# Nanobody substitutions against a Clostridiales DUF503 protein

The starting design was a 117-residue nanobody (VHH) modelled against a DUF503 domain-containing protein from a Clostridiales bacterium. All structures and effects described here were computed, and none has been confirmed by experiment.

Target sequence: MMHLLVVTASLRAPWCTSLKDKRSVVKPLVQKIRQQFNVSANESGHQDSHTMMEITIAGLSFDTASGDSLNEALYGFIQRNTQAEIIAWDAEYR

Starting nanobody: QVQLVESGGGLVQPGGSLRLSCAASRSLSDFKVLGWYRQAPGKERESVASHISDGSTYYADSVKGRFTISRDNAKNTVYLQMNSLKPEDTAVYYCTTKDLETADVSWGQGTQVTVSS

This is the structural model for those sequences.
Amino acid sequence: MMHLLVVTASLRAPWCTSLKDKRSVVKPLVQKIRQQFNVSANESGHQDSHTMMEITIAGLSFDTASGDSLNEALYGFIQRNTQAEIIAWDAEYR
Amino acid sequence: QVQLVESGGGLVQPGGSLRLSCAASRSLSDFKVLGWYRQAPGKERESVASHISDGSTYYADSVKGRFTISRDNAKNTVYLQMNSLKPEDTAVYYCTTKDLETADVSWGQGTQVTVSS
């Protein structure tokens, strides 16, 4: 049975002072995630906040070991590819 | 790609000062956001100070009034002046850039700051 990894990442960009500033952080990050990984990724919360953002990422894996590897890779990729702070990270299999 | 090299870290007593430097391999005008971040053991990396291309600056509440970000465009160098240092400021400090055109983010190797008696 294929596993569905679902990651909900909460990020904060405290230097942002407008929705335009925040979109310049979140939009490129989501695009880079989609380019680097075979996953679905979207901003999923905090759309009206100037500094907070939530990204939901979903990907298929053959087993929990490969799902855990994807989870670790996503975390490291986001850390390297955004100046936003990771303030919460929730990973579930569904 | 941009290379970022931090320097100026070290051991200092509480109440002391340090100036961190970050030399970039490209013109600072290429970047939307120049920043200093820190990571203490067992904690997530957090923003400390940022200099945005429109001239505005950001400081974390924990460092306001004590730390100052600045830049020298001729030397392609970003600075963090840290005054009135506290043990809570102990961390590895990282320089970061975000490209104005591509939004690519780069990080330096980090420099250790230790504030202890």

Numbering runs sequentially along each chain and follows no antibody scheme.

The nanobody used both loops and framework. Its V33 (CDR1), Y37 (framework) and T96 (CDR3) packed against and hydrogen-bonded to target Q83. Framework residues E44, R45, S47 and W107 hydrogen-bonded to target Y75, Q79, E85 and R80, respectively. In CDR2, I52 and Y58 rested on the target loop carrying P14 and W15. CDR3 also reached helical residues S24, P28 and K32 of the target.

Every substitution below was in the nanobody, and each round was built on and compared with the working design, the best up to that point.

## Round 1: S50→I, Y58→L, A103→L

In CDR2, S50 grazed target W15, and Y58 packed on P14 and W15. In CDR3, A103 lay against target P28, its backbone hydrogen-bonded to target K32. Predicted affinity was far lower, and no reliable pose emerged. Larger side chains at 50 and 103 may have crowded the interface, but the three effects could not be separated.

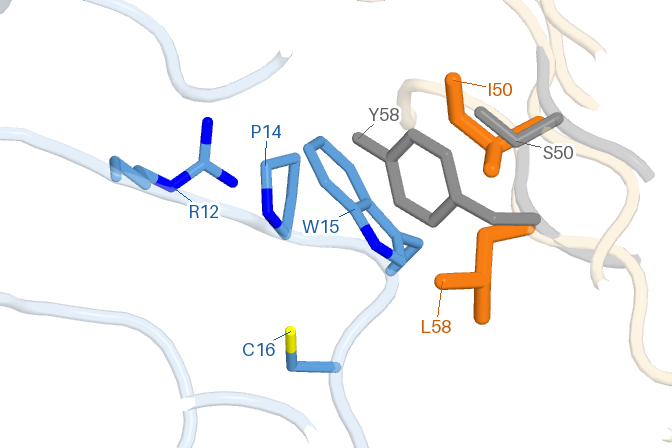
Y58→L and S50→I overlaid on the earlier pose near target P14 and W15, with old side chains gray, new ones orange and target residues blue. These views use one predicted model apiece and draw its polar contacts as dashes; the text follows the consensus of the predictions, so the two can differ.

## Round 2: Y58→E, T96→Y, A103→Y

Y58 covered target P14 and W15, T96 bonded to Q83, and A103 touched P28. The modelled interaction became much weaker, with no dependable placement. Plausibly, a carboxylate suited the nonpolar rings poorly, or the tyrosines were too bulky.

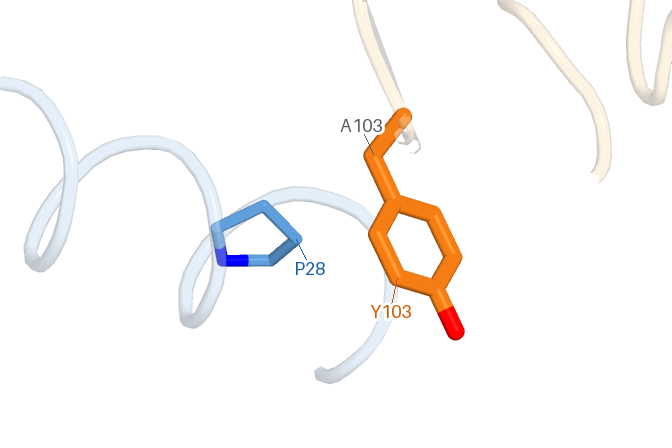
A103→Y overlaid on the earlier pose beside target P28.

## Round 3: Y58→F, T97→V, D104→L

Y58 sat on target P14 and W15, T97 (CDR3) brushed Q83, and D104 (CDR3) formed a salt bridge with target K32. Predicted affinity fell sharply, leaving the pose uncertain. Each substitution removed a polar group, though which loss mattered was unclear.

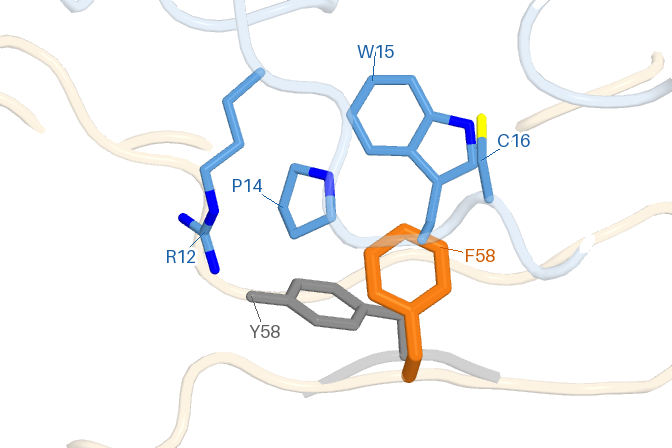
Y58→F overlaid on the earlier pose near target P14 and W15.

## Round 4: S50→L, T97→D, D104→K

S50 and T97 made only marginal contact with target W15 and Q83, while D104 paired with target K32. The result was a much weaker modelled interaction without a trustworthy pose. A lysine facing another lysine could have been repulsive, but that change was not tested alone.

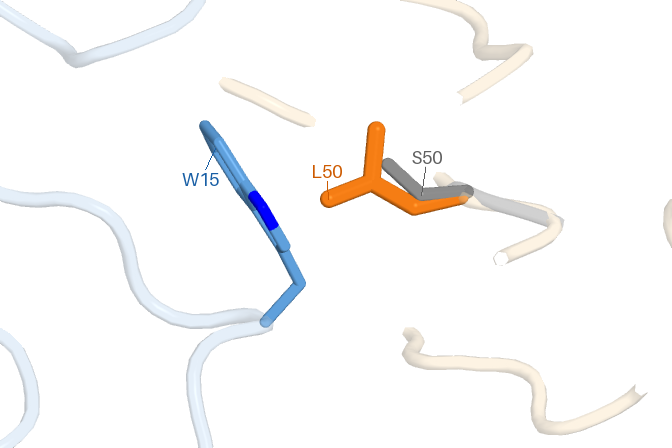
S50→L overlaid on the earlier pose beside target W15.

## Round 5: S29→D, K98→T, D104→Y

S29 (CDR1) had no steady target contact. K98 (CDR3) hydrogen-bonded to the backbone of target S24, and D104 held the salt bridge to target K32. Predicted affinity rose, and this became the working design.

T98 now hydrogen-bonded to target Q83, while D29 remained out of steady contact and Y104 only skimmed target K32. Nanobody V33 gained packing on W15, and V105 lost its packing on Q83. The short threonine may have helped by joining the polar network around Q83, although no substitution could take sole credit. The salt bridge was evidently dispensable in this combination.

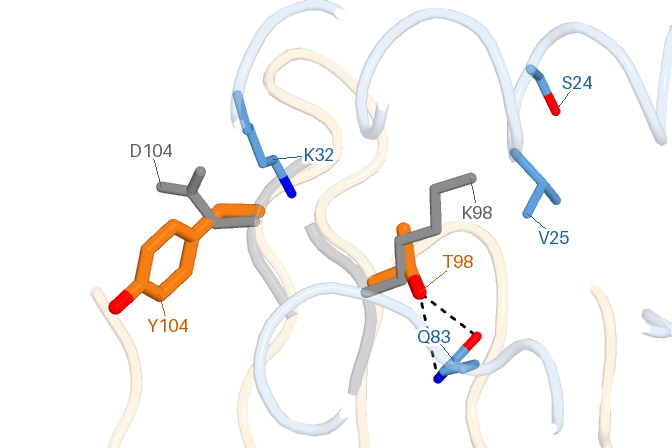
K98→T and D104→Y with target S24, V25, K32 and Q83.

## Round 6: T98→I, Y104→D, V105→Y

T98 bonded to target Q83, Y104 grazed target K32, and V105 (CDR3) packed on N81 and T82. The modelled interaction weakened greatly, and the nanobody could not be placed with confidence. Isoleucine lacks threonine's hydroxyl, and tyrosine may have overfilled the space at 105.

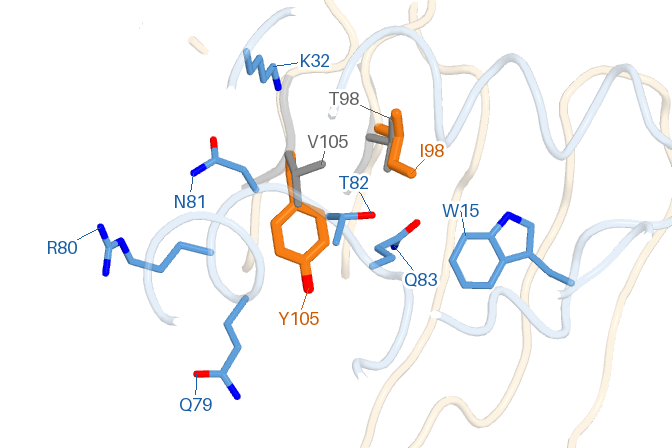
V105→Y and T98→I among target W15, K32 and Q79 through Q83.

## Round 7: V33→I, I52→V, V105→L

V33 packed on target W15 and Q83, with a backbone hydrogen bond to the latter. I52 touched W15, and V105 touched N81 and T82. Predicted affinity came out far lower, with no credible pose. These were conservative swaps, so shape may have mattered as much as hydrophobicity, but the cause remained unresolved.

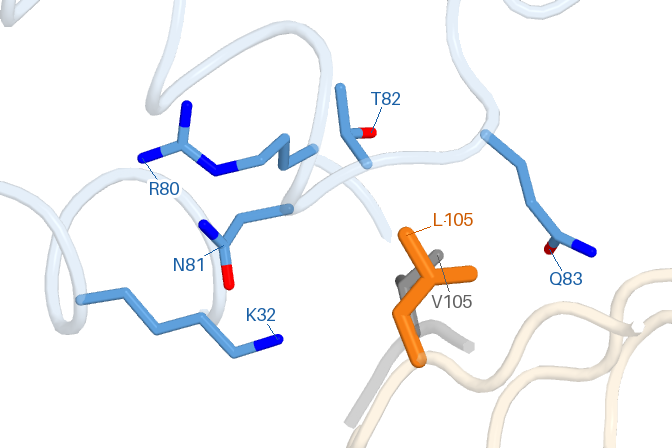
V105→L beside target K32 and R80 through Q83.

## Round 8: V33→N, Y58→H

V33 lay against target W15 and Q83, and Y58 against P14 and W15. Together, the substitutions made the modelled interaction much weaker.

N33 kept the backbone bond to Q83 and added another hydrogen bond to it, but no longer packed on W15. H58 kept its packing and bonded to the P14 backbone. The new bonds may not have compensated for reduced nonpolar coverage of W15.

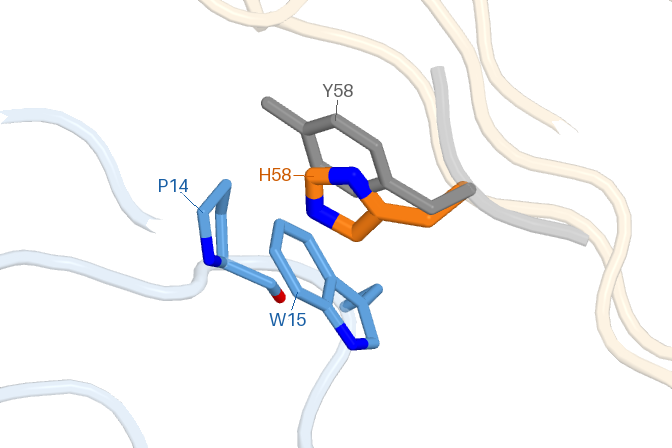
Y58→H with target P14 and W15.

## Round 9: K32→M, Y58→L, T96→A

The nanobody's own K32 (CDR1) brushed target D21 and S24. Y58 packed on P14 and W15, and T96 bonded to Q83. Predicted affinity was lower.

M32 only grazed target W15, S24 and V25, while L58 retained both packing partners. A96 still packed on Q83 but bonded through its backbone. Nanobody Y37 and T98 gained bonds to Q83, and V33 lost its backbone bond. Losing the aromatic ring or the threonine hydroxyl may have cost something, though the contacts gave no clear answer.

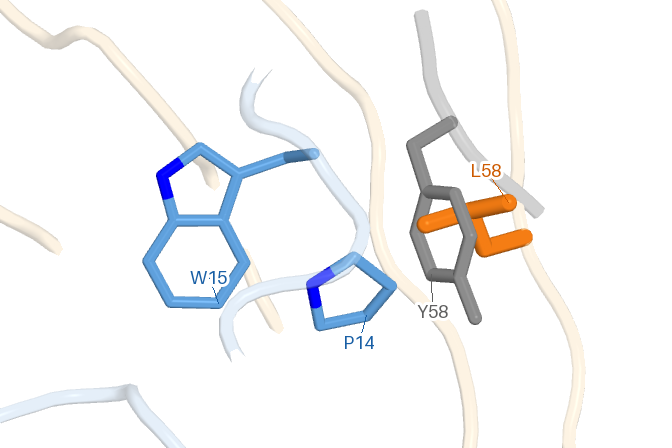
Y58→L with target P14 and W15.

## Round 10: D29→S, K32→Y, T98→K

D29 had no steady partner, nanobody K32 lightly touched target D21 and S24, and T98 bonded to Q83. A large drop in predicted affinity followed, with no reliable pose. Two of round 5's substitutions had been reversed while Y104 stayed, hinting that D29 or T98 had contributed, although Y32 confounded the comparison.

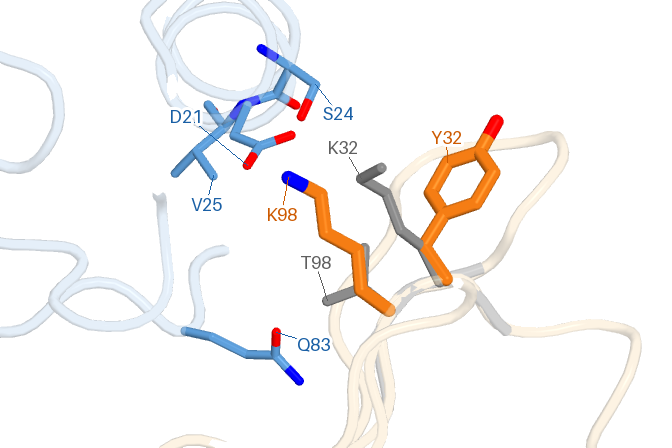
K32→Y and T98→K overlaid on the earlier pose near target D21, S24, V25 and Q83.

## Round 11: K32→R, Y58→M, V105→S

Nanobody K32 skimmed target D21 and S24, Y58 covered P14 and W15, and V105 packed on N81 and T82. The modelled interaction was far weaker, and the nanobody adopted a different pose.

R32 formed a salt bridge with target E85, bonded to the I86 backbone and packed on I87. M58 touched target M52, while S105 bonded to the W89 backbone and packed on D90. Losing the original packing at 58 and 105 may have allowed this shift.

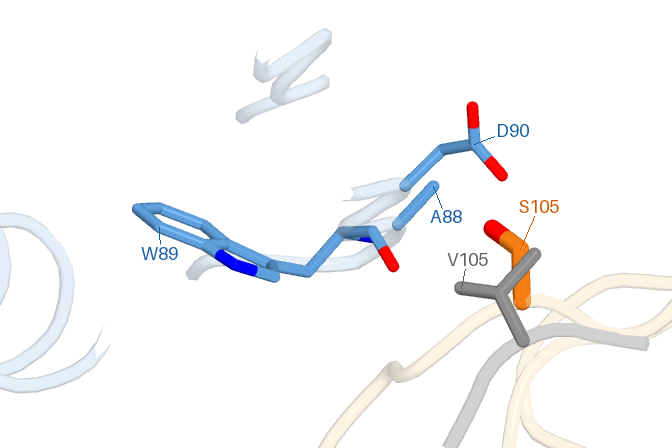
V105→S with the old binder overlaid on the new pose near target A88, W89 and D90.

## Round 12: V33→N, Y104→Q, V105→H

V33 contacted target W15 and Q83, Y104 brushed target K32, and V105 rested on N81 and T82. Predicted affinity dropped steeply, and no convincing pose was found. Replacing both valines with polar residues probably sacrificed useful packing.

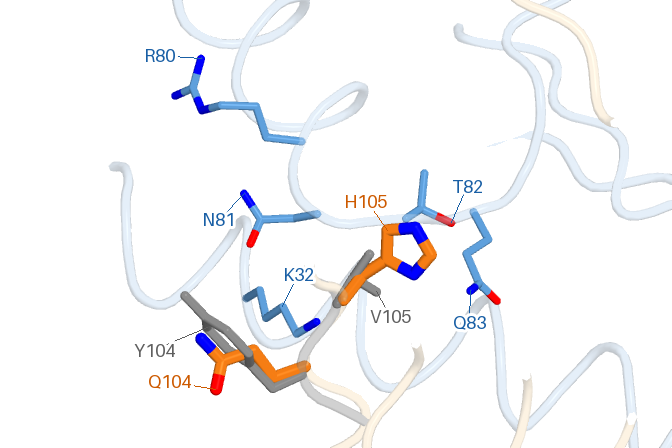
V105→H and Y104→Q overlaid on the earlier pose near target K32 and R80 through Q83.

## Round 13: A103→G, Y104→N, V105→G

These consecutive CDR3 residues touched target P28, K32, N81 and T82. The modelled interaction got much weaker, and the placement was uncertain. The glycines removed packing surface and may also have loosened the loop.

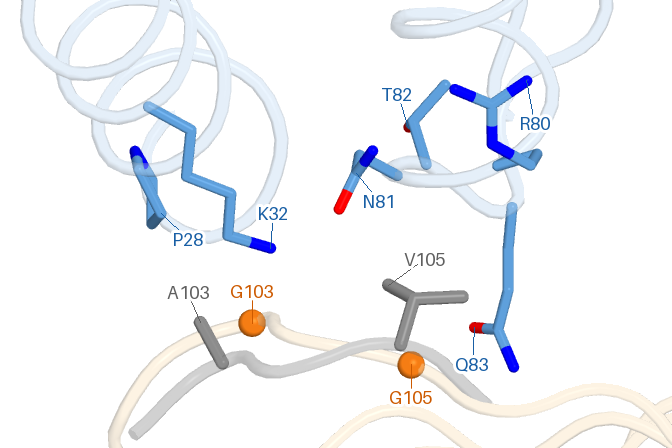
A103→G and V105→G overlaid on the earlier pose near target P28, K32 and R80 through Q83.

## Round 14: T98→Y, A103→G

T98 bonded to target Q83, while A103 packed on P28 and bonded through its backbone to target K32. Predicted affinity declined.

Y98 turned to target S24, packing on it and bonding to its backbone. G103 kept the bond to target K32 but lost P28. Nanobody S50 gained packing on W15, and V33 lost its backbone bond to Q83. The new contacts apparently did not make up for those lost at Q83 and P28.

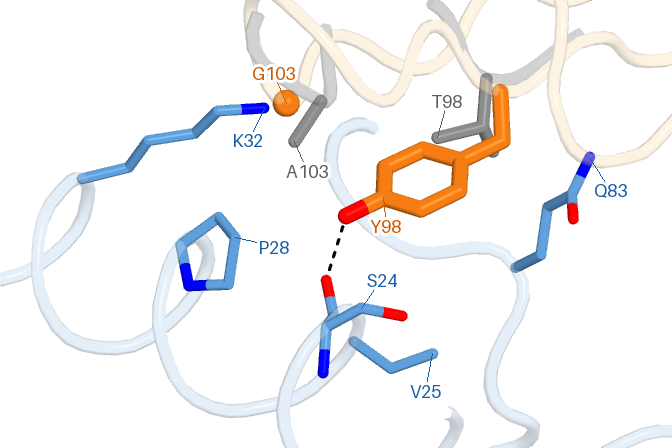
T98→Y and A103→G with target S24, V25, P28, K32 and Q83.

## Round 15: K32→Y, V33→R, Y104→D

Nanobody K32 grazed target D21 and S24. V33 packed on W15 and Q83, with a backbone bond to Q83, and Y104 barely reached target K32. The modelled interaction got stronger, and all three substitutions entered the working design.

Y32 stayed peripheral. R33 kept both packing partners and bonded to Q83 through its side chain instead. D104 restored the salt bridge to target K32, and V105 regained Q83. Arginine plausibly fitted because its long stem can pack while its tip donates hydrogen bonds, though the salt bridge could equally have contributed.

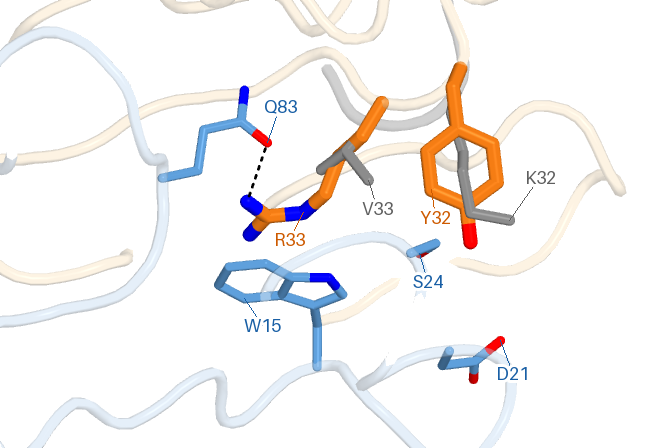
V33→R and K32→Y with target W15, D21, S24 and Q83.

## Round 16: T96→K, T98→N, D104→Y

Both threonines hydrogen-bonded to target Q83, and D104 paired with target K32. Predicted affinity was much lower, with no dependable pose. Since Y104 had been tolerated earlier, disruption around Q83 seemed the likelier cause, perhaps worsened by placing lysine near nanobody R33.

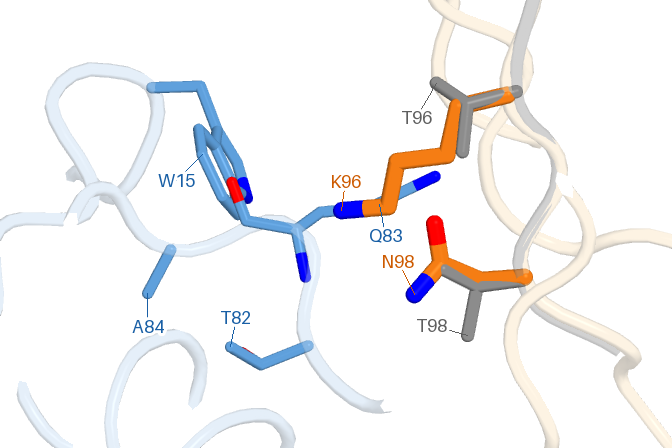
T96→K and T98→N overlaid on the earlier pose near target W15, T82, Q83 and A84.

## Round 17: R33→L, T97→D, D104→S

R33 packed on target W15 and Q83 and bonded to Q83, T97 grazed Q83, and D104 held the salt bridge. The modelled interaction weakened considerably.

L33 kept the packing but bonded only through its backbone, and D97 remained marginal. S104 had no steady contact, and V105 lost Q83. Giving up both polar side-chain interactions gained in round 15 probably hurt, although D97 could also have disturbed the loop.

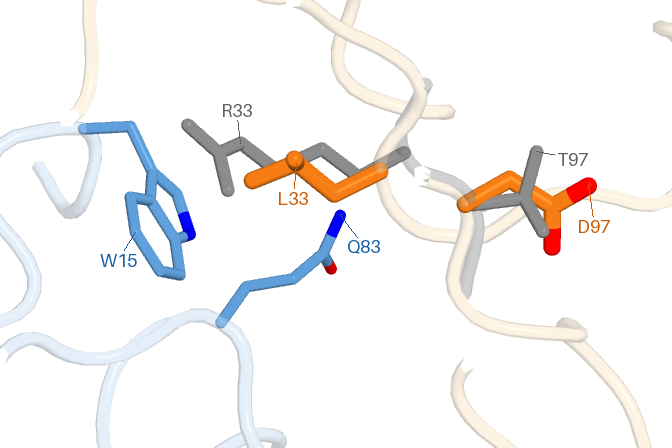
R33→L and T97→D with target W15 and Q83.

## Round 18: I52→S, Y58→W

By now I52 only brushed target W15, while Y58 still packed on P14 and W15. Predicted affinity was higher, and both substitutions were kept.

S52 made no steady contact. W58 retained the packing and hydrogen-bonded to the P14 backbone, and framework S47 regained a bond to target E85. H58 had also bonded to P14 in a variant that fared poorly, so the indole's broader surface may have mattered more than the bond alone. A contribution from S52 could not be excluded.

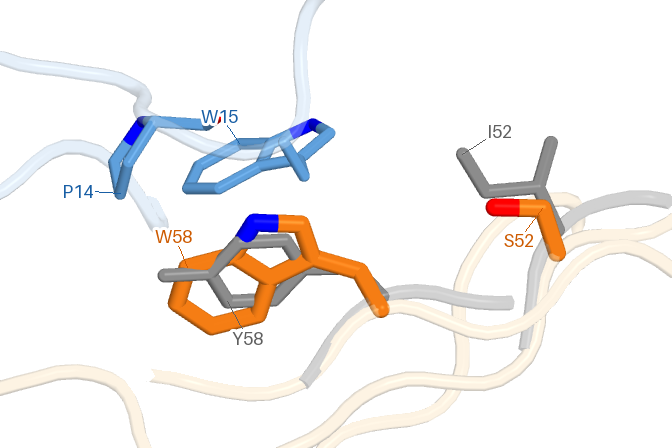
Y58→W and I52→S with target P14 and W15.

## What this target wants from a binder

The round 18 design was the best overall, with a confidently modelled interface and far higher predicted affinity than the start. It carried S29→D, K32→Y, V33→R, I52→S, Y58→W and K98→T.

Final nanobody: QVQLVESGGGLVQPGGSLRLSCAASRSLDDFYRLGWYRQAPGKERESVASHSSDGSTWYADSVKGRFTISRDNAKNTVYLQMNSLKPEDTAVYYCTTTDLETADVSWGQGTQVTVSS

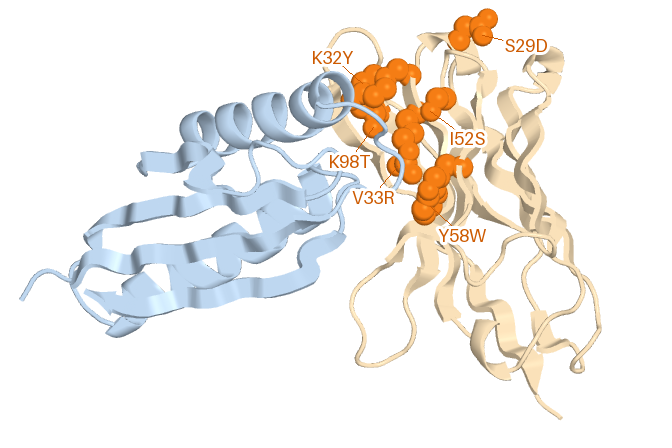
The whole final complex, with the target pale blue, the nanobody pale orange and side chains that differ from the start as orange spheres.

Because substitutions always came in groups, the preferences at single positions are inferences. The predictions favored surrounding target Q83 with side chains that pack or hydrogen-bond: nanobody R33, Y37, T96 and T98. At target P14 and W15, they favored a large aromatic at nanobody position 58, supported by R33. Along CDR3, they favored compact A103 against target P28, V105 against N81 through Q83 and, less strictly, an aspartate at 104 facing target K32. Framework E44, R45, S47 and W107 supplied further bonds but were never varied.

The predictions disfavored combinations that replaced T96, A103 or V105, enlarged S50, or put a smaller side chain at 58. Extra hydrogen bonds were no guarantee of higher predicted affinity, particularly when packing on target W15 was lost.